Engineer: The target is a DUF3969 family protein from Acinetobacter: MKFETNNLNAEFYLASLALGILEAMKQGVVHPDIGIWSLGKLQSSQQFENSLFLSEDLKYVIGCLDEIDVWTSLDPQNGLEKQLIMIDELRVKCLKILKHLDYKEMNLSIELSMDEYDLD

The starting nanobody, numbered sequentially along its chain, is: EVQLVESGGGLVQPGGSLTLSCAASGFNLFGNPNAWYRQAPGKKRELVAFIGTRGSTNYMDSVKGRFTISRDNAKNSVYLQMNSLRAEDTAVYYCAALDIRTKEISWGQGTLVTVSS

Modelled complex:
């Protein structure tokens, strides 16, 4: 299964997905380790790092996702406060990204690609 | 086998500077967080600074603005530049590396820093 959108819409969808993950961390619904194995993996892609369609702010947010769990890993007794501050700062940055998008000019679209028939 | 070897400790006067070095073998510091901890006599070990996988730097409040952590990926080494040293900075300083995948921490043996007149 693949989600597909055009390059001009990537900022919206990636910022929105990052915000959802960060909010789930803030609420204690998912462990911050999810940042390493979810969107944080995108930071290893040269296509991601060199993209002209993704803002530096979004690249910063996604690049930080693998560091959220590091605070409590290195300092279990005192790292939680720093971890929560980091989550909130990244969440606020996602909100600012979304607030400044011109949705009327983006012509938002997304497609779902399946590998095989779903006969359900 | 993972080995972390610290160097650069010693005796320094208040207001002085020291650079600590940590060379790693058997483990790639690049792509993982690297940290400096310290332990003063009779106190618990505490995190001083870490450098993240992408090179972000993070510090405990009492050393912020005085200490700088850096990494040289080609030499597989991490450094702690300590400026404006105070008597309360006297401690054994430990290099550490976090394996981001396993959450295991590897430790050096420590280097003593003494800040005294």

Analyst: The structures and outcomes discussed here are a model's predictions, plausible but never measured.

Engineer: Could Ser56Ile/Ile105Leu give the binder a tighter hold on the target?

Analyst: No, the predicted hold stays similar. In CDR2, Ser56 hydrogen-bonds to target Glu67, whereas isoleucine only grazes target Tyr60 and Cys64. In CDR3, either side chain at 105 just brushes target Leu74. The starting design remains the parent, which changes only when a variant improves on it.

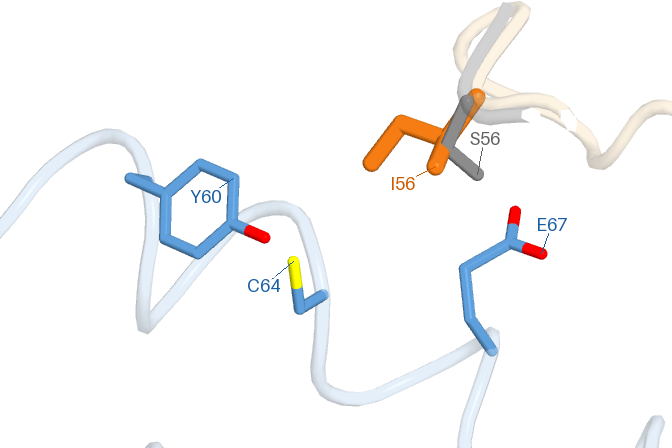
Ser56Ile beside target Tyr60, Cys64 and Glu67, with the old side chain gray, the new one orange and target residues blue. Dashes in these pictures mark polar contacts in a single prediction; some don't hold up in repeat predictions, and the text doesn't count them.

Engineer: Suppose someone swaps in Phe50Ser. Is that an upgrade for binding?

Analyst: No, a predicted downgrade. This CDR2 ring rests against target Val70, Trp71 and Leu74, while serine hardly reaches Trp71. Binder Ala35 and Leu47 also lose contacts there, so the hydrophobic patch is probably less well covered.

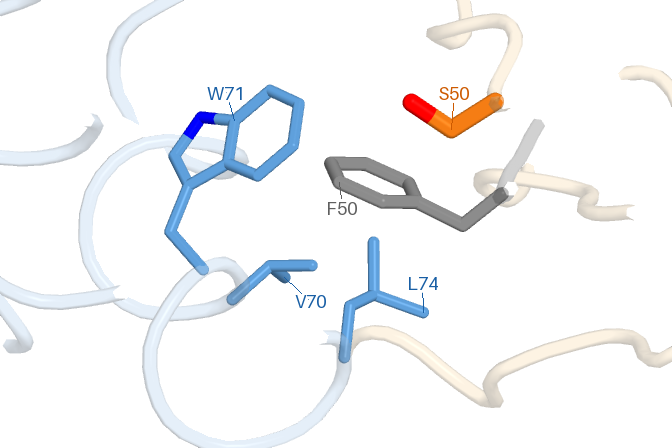
Phe50Ser with target Val70, Trp71 and Leu74.

Engineer: I'm tempted to drop Lys103Thr from the panel. Would I miss a better binder?

Analyst: No, drop it; modelled binding declines. Lys103 in CDR3 forms salt bridges with target Asp33 and Asp69. Threonine, short and uncharged, makes no lasting contact, which suggests that reach and positive charge matter here.

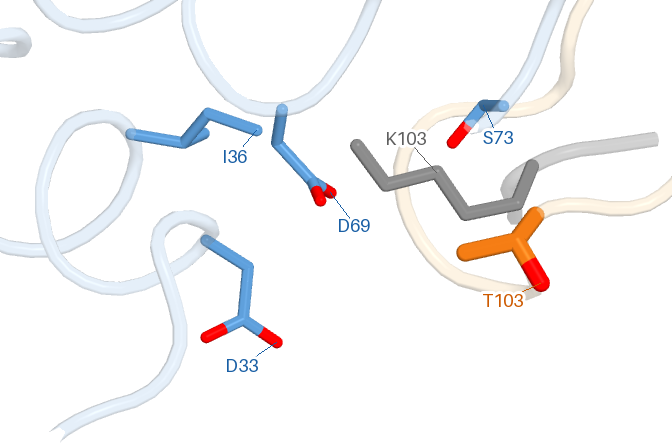
Lys103Thr with target Asp33, Ile36, Asp69 and Ser73.

Engineer: Could Pro33Met/Leu98Thr tighten the hold?

Analyst: No, the computed hold is looser. Met33 in CDR1 keeps proline's contact with target Val70 and adds Glu67. In CDR3, Leu98 lies against target Val70, Ser73 and Leu74, but threonine retains only Leu74. Lost hydrophobic contact may be the cost, though neither substitution can be blamed alone.

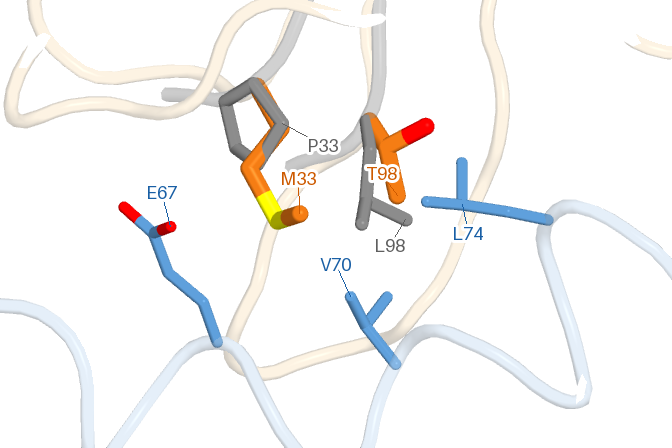
Pro33Met/Leu98Thr with target Glu67, Val70 and Leu74, the old binder laid onto the new pose.

Engineer: Would swapping in Arg54Tyr be an upgrade?

Analyst: No, a downgrade in the model. Arg54 in CDR2 touches target Gln43 and Gly63 and hydrogen-bonds to Gln43. Tyrosine touches both but bonds to target Glu49 instead. Elsewhere, binder Pro33 loses target Val70, and binder Ala35 and Leu47 lose target Leu74, which may outweigh the gains.

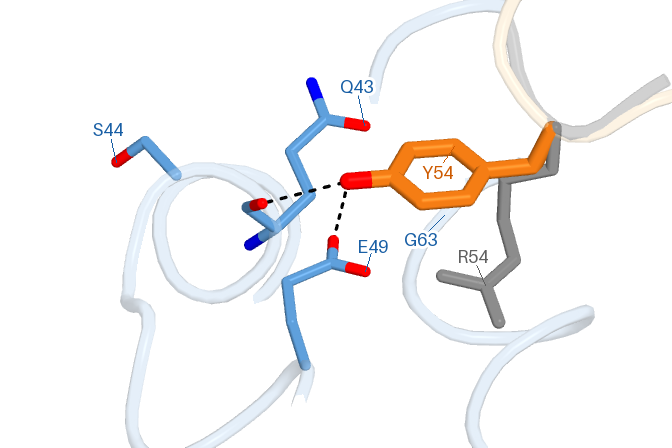
Arg54Tyr with target Gln43, Ser44, Glu49 and Gly63, the old binder laid onto the new pose.

Engineer: If I drop Leu98Gly, am I missing a better binder?

Analyst: No, drop it; predicted binding falls sharply, and the model cannot place the binder reliably. Glycine removes the side chain that meets target Val70, Ser73 and Leu74, probably leaving a cavity and a floppier CDR3.

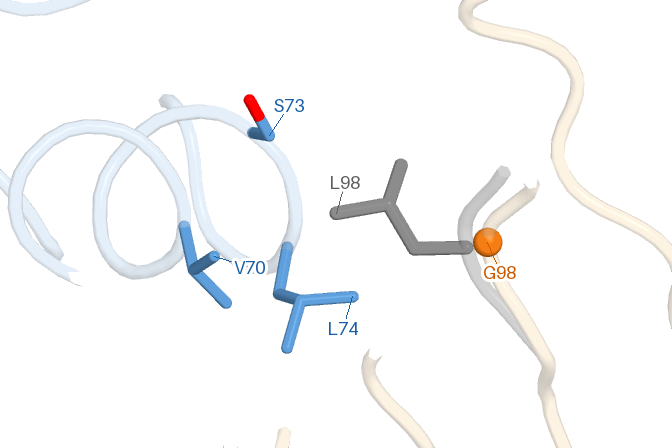
Leu98Gly laid onto the earlier design's pose, with target Val70, Ser73 and Leu74.

Engineer: Could Ile105Val give a tighter hold?

Analyst: No, a looser one is expected. Ile105 only skims target Ser73 and Leu74, yet with the shorter valine that touch disappears and the binder shifts. Binder Pro33, Ala35 and Leu98 lose contacts too, so this residue may help seat the nanobody.

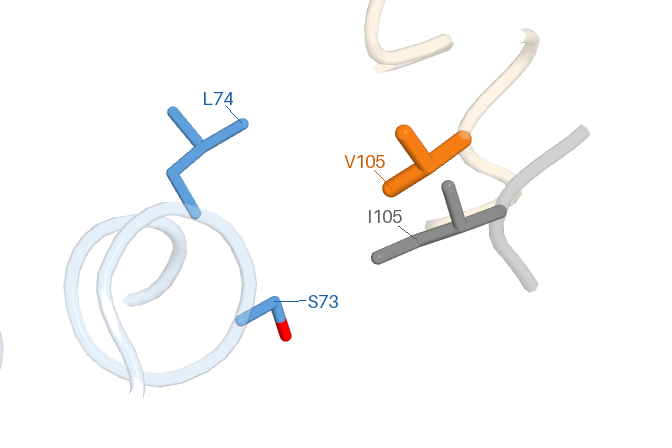
Ile105Val with target Ser73 and Leu74.

Engineer: Suppose Phe50Arg/Thr53Ile goes in. An upgrade?

Analyst: No, a large predicted downgrade, with no dependable bound arrangement. Arginine puts a charge where the ring meets hydrophobic target Val70, Trp71 and Leu74. Also in CDR2, isoleucine removes the hydroxyl that bonds to target Asp66. Either change, or both, could be responsible.

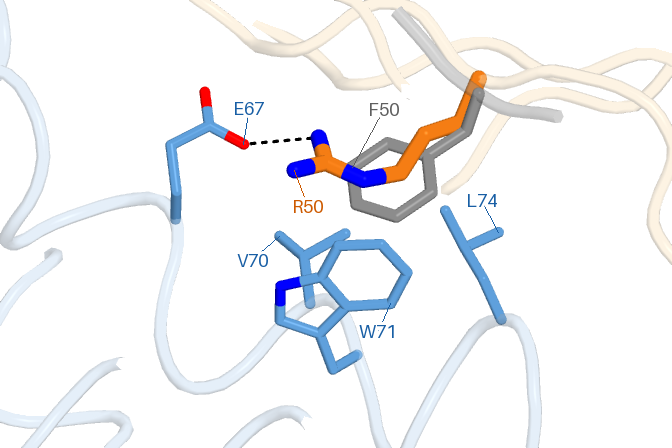
Phe50Arg with target Glu67, Val70, Trp71 and Leu74.

Engineer: I'm tempted to drop Leu98Ile/Ile100Thr. Would I miss a better binder?

Analyst: Yes, keep it; it is predicted to bind better and becomes the parent. Ile98 keeps target Val70 and Leu74 but loses Ser73. Position 100, also in CDR3, leaves target Ile36 to nestle against Asp66, Glu67 and Val70, hydrogen-bonding to Asp66. Binder Thr53 gains a bond to target Glu67. A hydroxyl plausibly suits this acidic patch, but the credit belongs to the pair.

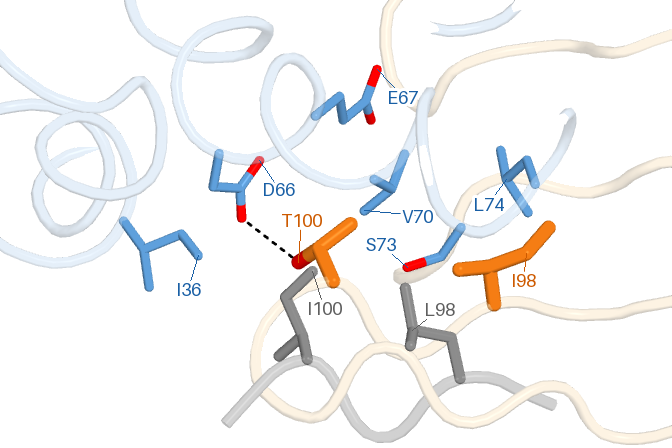
Leu98Ile/Ile100Thr with target Ile36, Asp66, Glu67, Val70, Ser73 and Leu74.

Engineer: Could Thr100Asn tighten the new parent's hold?

Analyst: No, the modelled hold loosens. Asparagine still bonds to target Asp66 but loses threonine's contacts with Glu67 and Val70. The hydrogen bond alone seems insufficient, and threonine's methyl-bearing branch probably fits better.

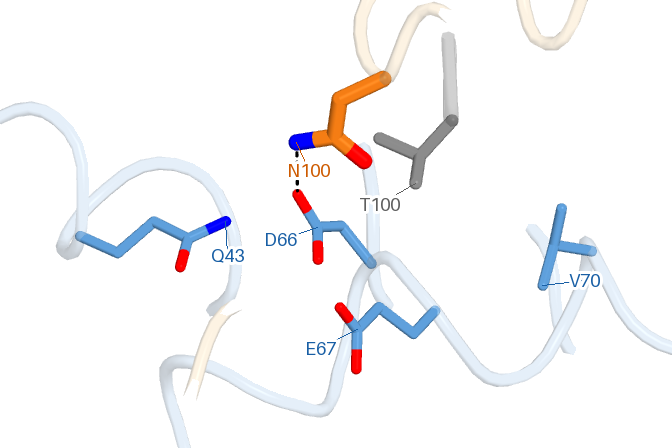
Thr100Asn with target Gln43, Asp66, Glu67 and Val70.

Engineer: Would Thr53Gln be an upgrade?

Analyst: No, the prediction is more of a wash. Glutamine keeps the backbone bond to target Glu67 and trades threonine's side-chain bond there for bonds to target Gln43, Asp66 and the Gly63 backbone. These may only repay the cost of immobilizing a longer polar side chain and displacing its water.

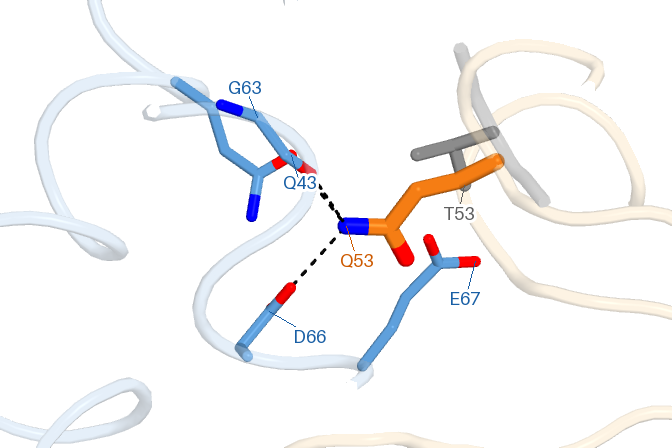
Thr53Gln with target Gln43, Gly63, Asp66 and Glu67.

Engineer: Would leaving out Asn32Tyr mean missing a better binder?

Analyst: Yes, keep it; computed binding improves, and it is carried forward. Neither residue at this CDR1 position touches the target consistently, and binder Ile98 loses target Val70. The contacts don't explain the gain.

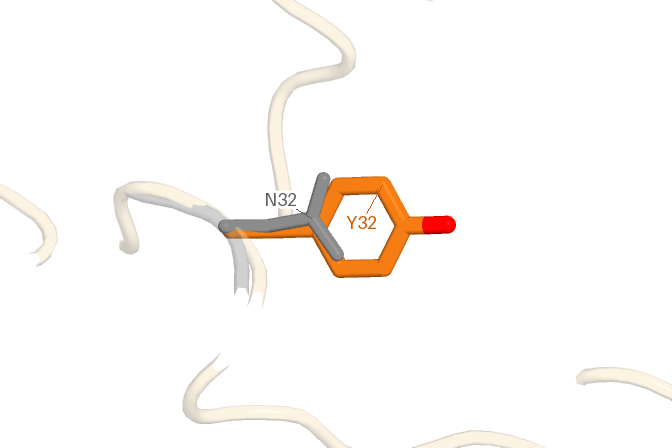
Asn32Tyr, with no target residue close enough to be drawn.

Engineer: Could Gly52Val give a tighter hold?

Analyst: No, the predicted hold is far looser. Gly52 in CDR2 lightly touches target Glu67, and valine makes only glancing contact with target Tyr60, Cys64, Glu67 and Met86. The loop may need glycine's small size or backbone freedom.

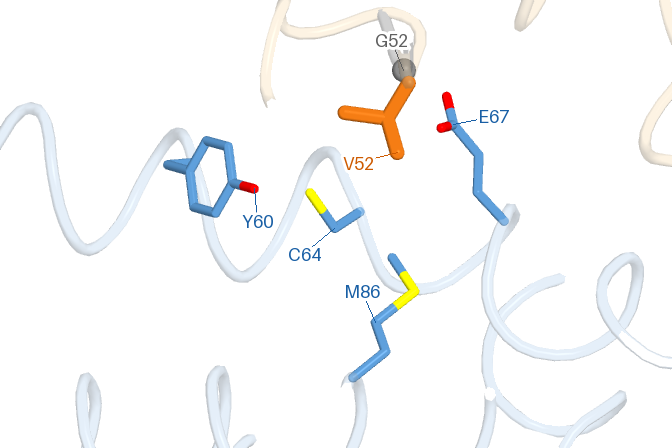
Gly52Val with target Tyr60, Cys64, Glu67 and Met86.

Engineer: Suppose someone swaps in Phe50Asn. Is that an upgrade?

Analyst: No, a modelled downgrade. Asparagine keeps target Trp71 but loses Leu74, and binder Leu47 trades target Trp71 for Asp75. As with serine, a smaller polar group seems a poor replacement for the ring.

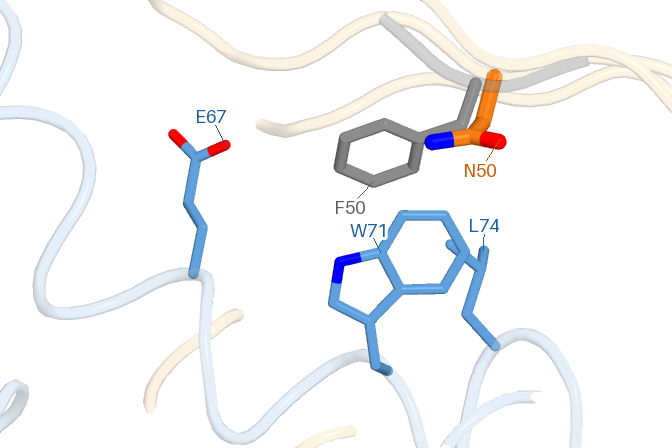
Phe50Asn with target Glu67, Trp71 and Leu74.

Engineer: I'm inclined to drop Asn58Ser. Would I lose a better binder?

Analyst: No, it is expected to bind about the same. In this parent, Asn58 in CDR2 touches target Trp71 and Lys82 and hydrogen-bonds to the lysine. Serine keeps only Trp71, so that bond appears dispensable.

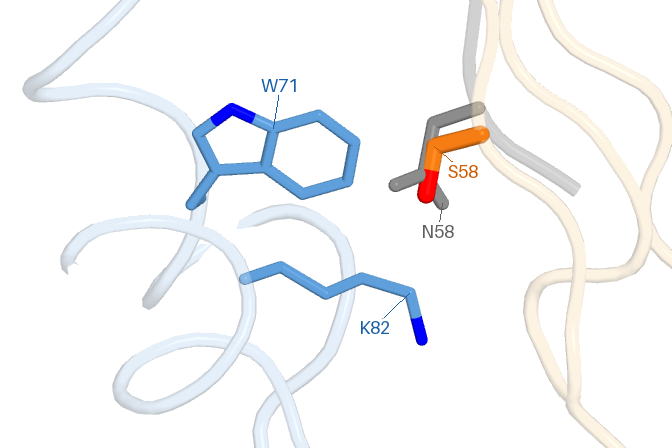
Asn58Ser with target Trp71 and Lys82.

Engineer: Could Ser56Tyr tighten the hold?

Analyst: Yes, a tighter hold is predicted, making this the parent. Serine by now only skirts target Tyr60, Cys64 and Glu67, whereas tyrosine settles against target Trp71 and Met86. Its ring probably buries nonpolar surface that serine cannot reach. Binder Lys103 also picks up target Val70.

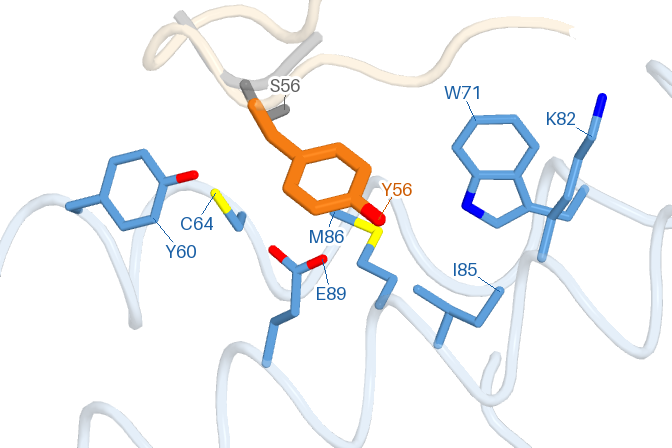
Ser56Tyr with target residues including Tyr60, Cys64, Trp71 and Met86.

Engineer: Would swapping in Gly52Thr be an upgrade?

Analyst: No, a large computed downgrade. Threonine presses against target Glu67, which glycine only brushes. Binder Tyr56 loses target Trp71 while gaining Glu89, and binder Thr100 and Ile105 lose contact with target Asp66 and Leu74, respectively. Together with valine, this suggests that a branched side chain here disturbs the fit.

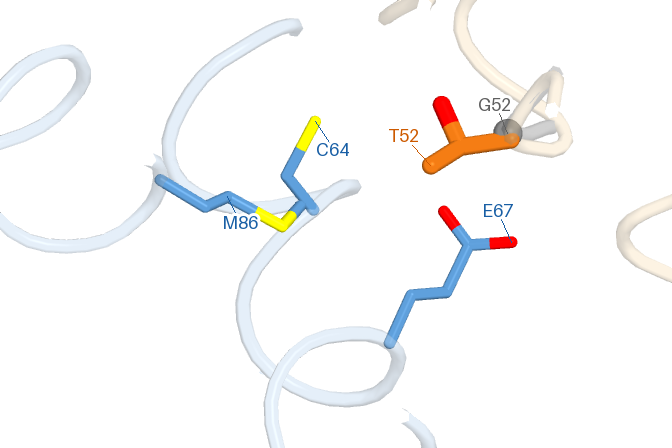
Gly52Thr with target Cys64, Glu67 and Met86.

Engineer: If Ile105Arg comes off the panel, do I miss a better binder?

Analyst: No, predicted binding is about the same. Both side chains lean on target Leu74, arginine presumably through its hydrocarbon stem. Given the leucine and valine variants, sufficient length may matter more here than charge.

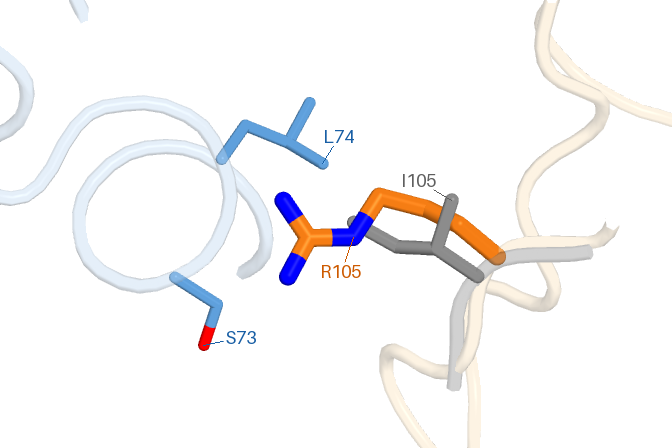
Ile105Arg with target Ser73 and Leu74.

Engineer: Could Arg54Met/Tyr56Ile give a tighter hold?

Analyst: No, the modelled hold is much looser. Methionine keeps arginine's contacts with target Tyr60, Gly63 and Cys64 but loses the salt bridge that this parent makes with target Glu49. Ile56 touches target Tyr60 instead of Trp71 and Met86. Both losses plausibly hurt, though their shares can't be separated.

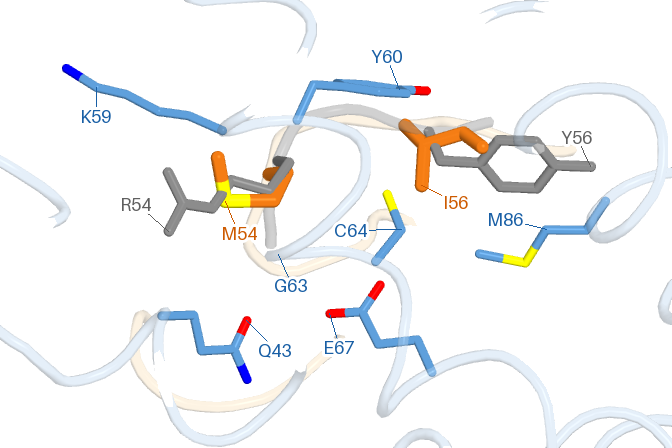
Arg54Met/Tyr56Ile with target residues including Tyr60, Gly63, Cys64 and Met86.

Engineer: Which design comes out best overall?

Analyst: The one carrying Asn32Tyr/Ser56Tyr/Leu98Ile/Ile100Thr, with a confidently modelled interface and far better predicted binding than the start. Its sequence is: EVQLVESGGGLVQPGGSLTLSCAASGFNLFGYPNAWYRQAPGKKRELVAFIGTRGYTNYMDSVKGRFTISRDNAKNSVYLQMNSLRAEDTAVYYCAAIDTRTKEISWGQGTLVTVSS

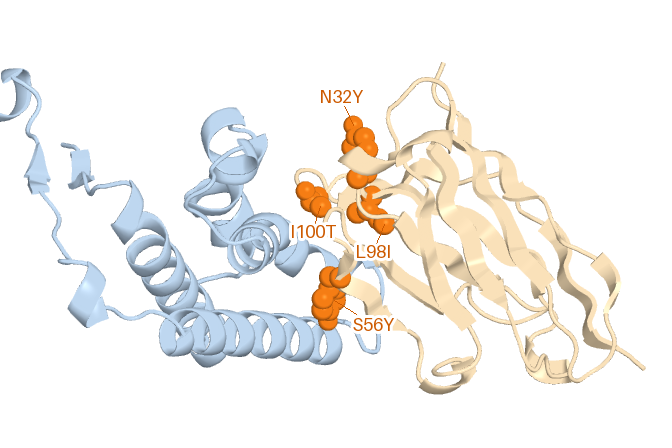
The whole final complex, with the target pale blue, the binder pale orange and side chains that differ from the start as orange spheres.

Engineer: So what does this target want from a binder?

Analyst: The predictions favor covering the target's helical patch of Val70, Trp71 and Leu74, along with nearby Met86. On the binder, that means aromatic rings at 50 and 56 and a branched hydrophobic residue at 98, with framework Tyr37 and Leu47 also contacting the patch.

Around it, they favor partners for the target's acids: binder Thr100 against target Asp66 and Glu67, a hydrogen-bonding side chain at binder 53, and binder Arg54 and Lys103 paired with target Glu49 and Asp69, respectively. Binder Tyr32 is favored without an evident reason, while 58 tolerates serine and 105 arginine.

They argue against replacing the binder's Gly52 with a branched residue, putting small polar groups at 50, removing the side chain at 98, using asparagine at 100, shortening 105, or giving up the positive charge at 54 or 103.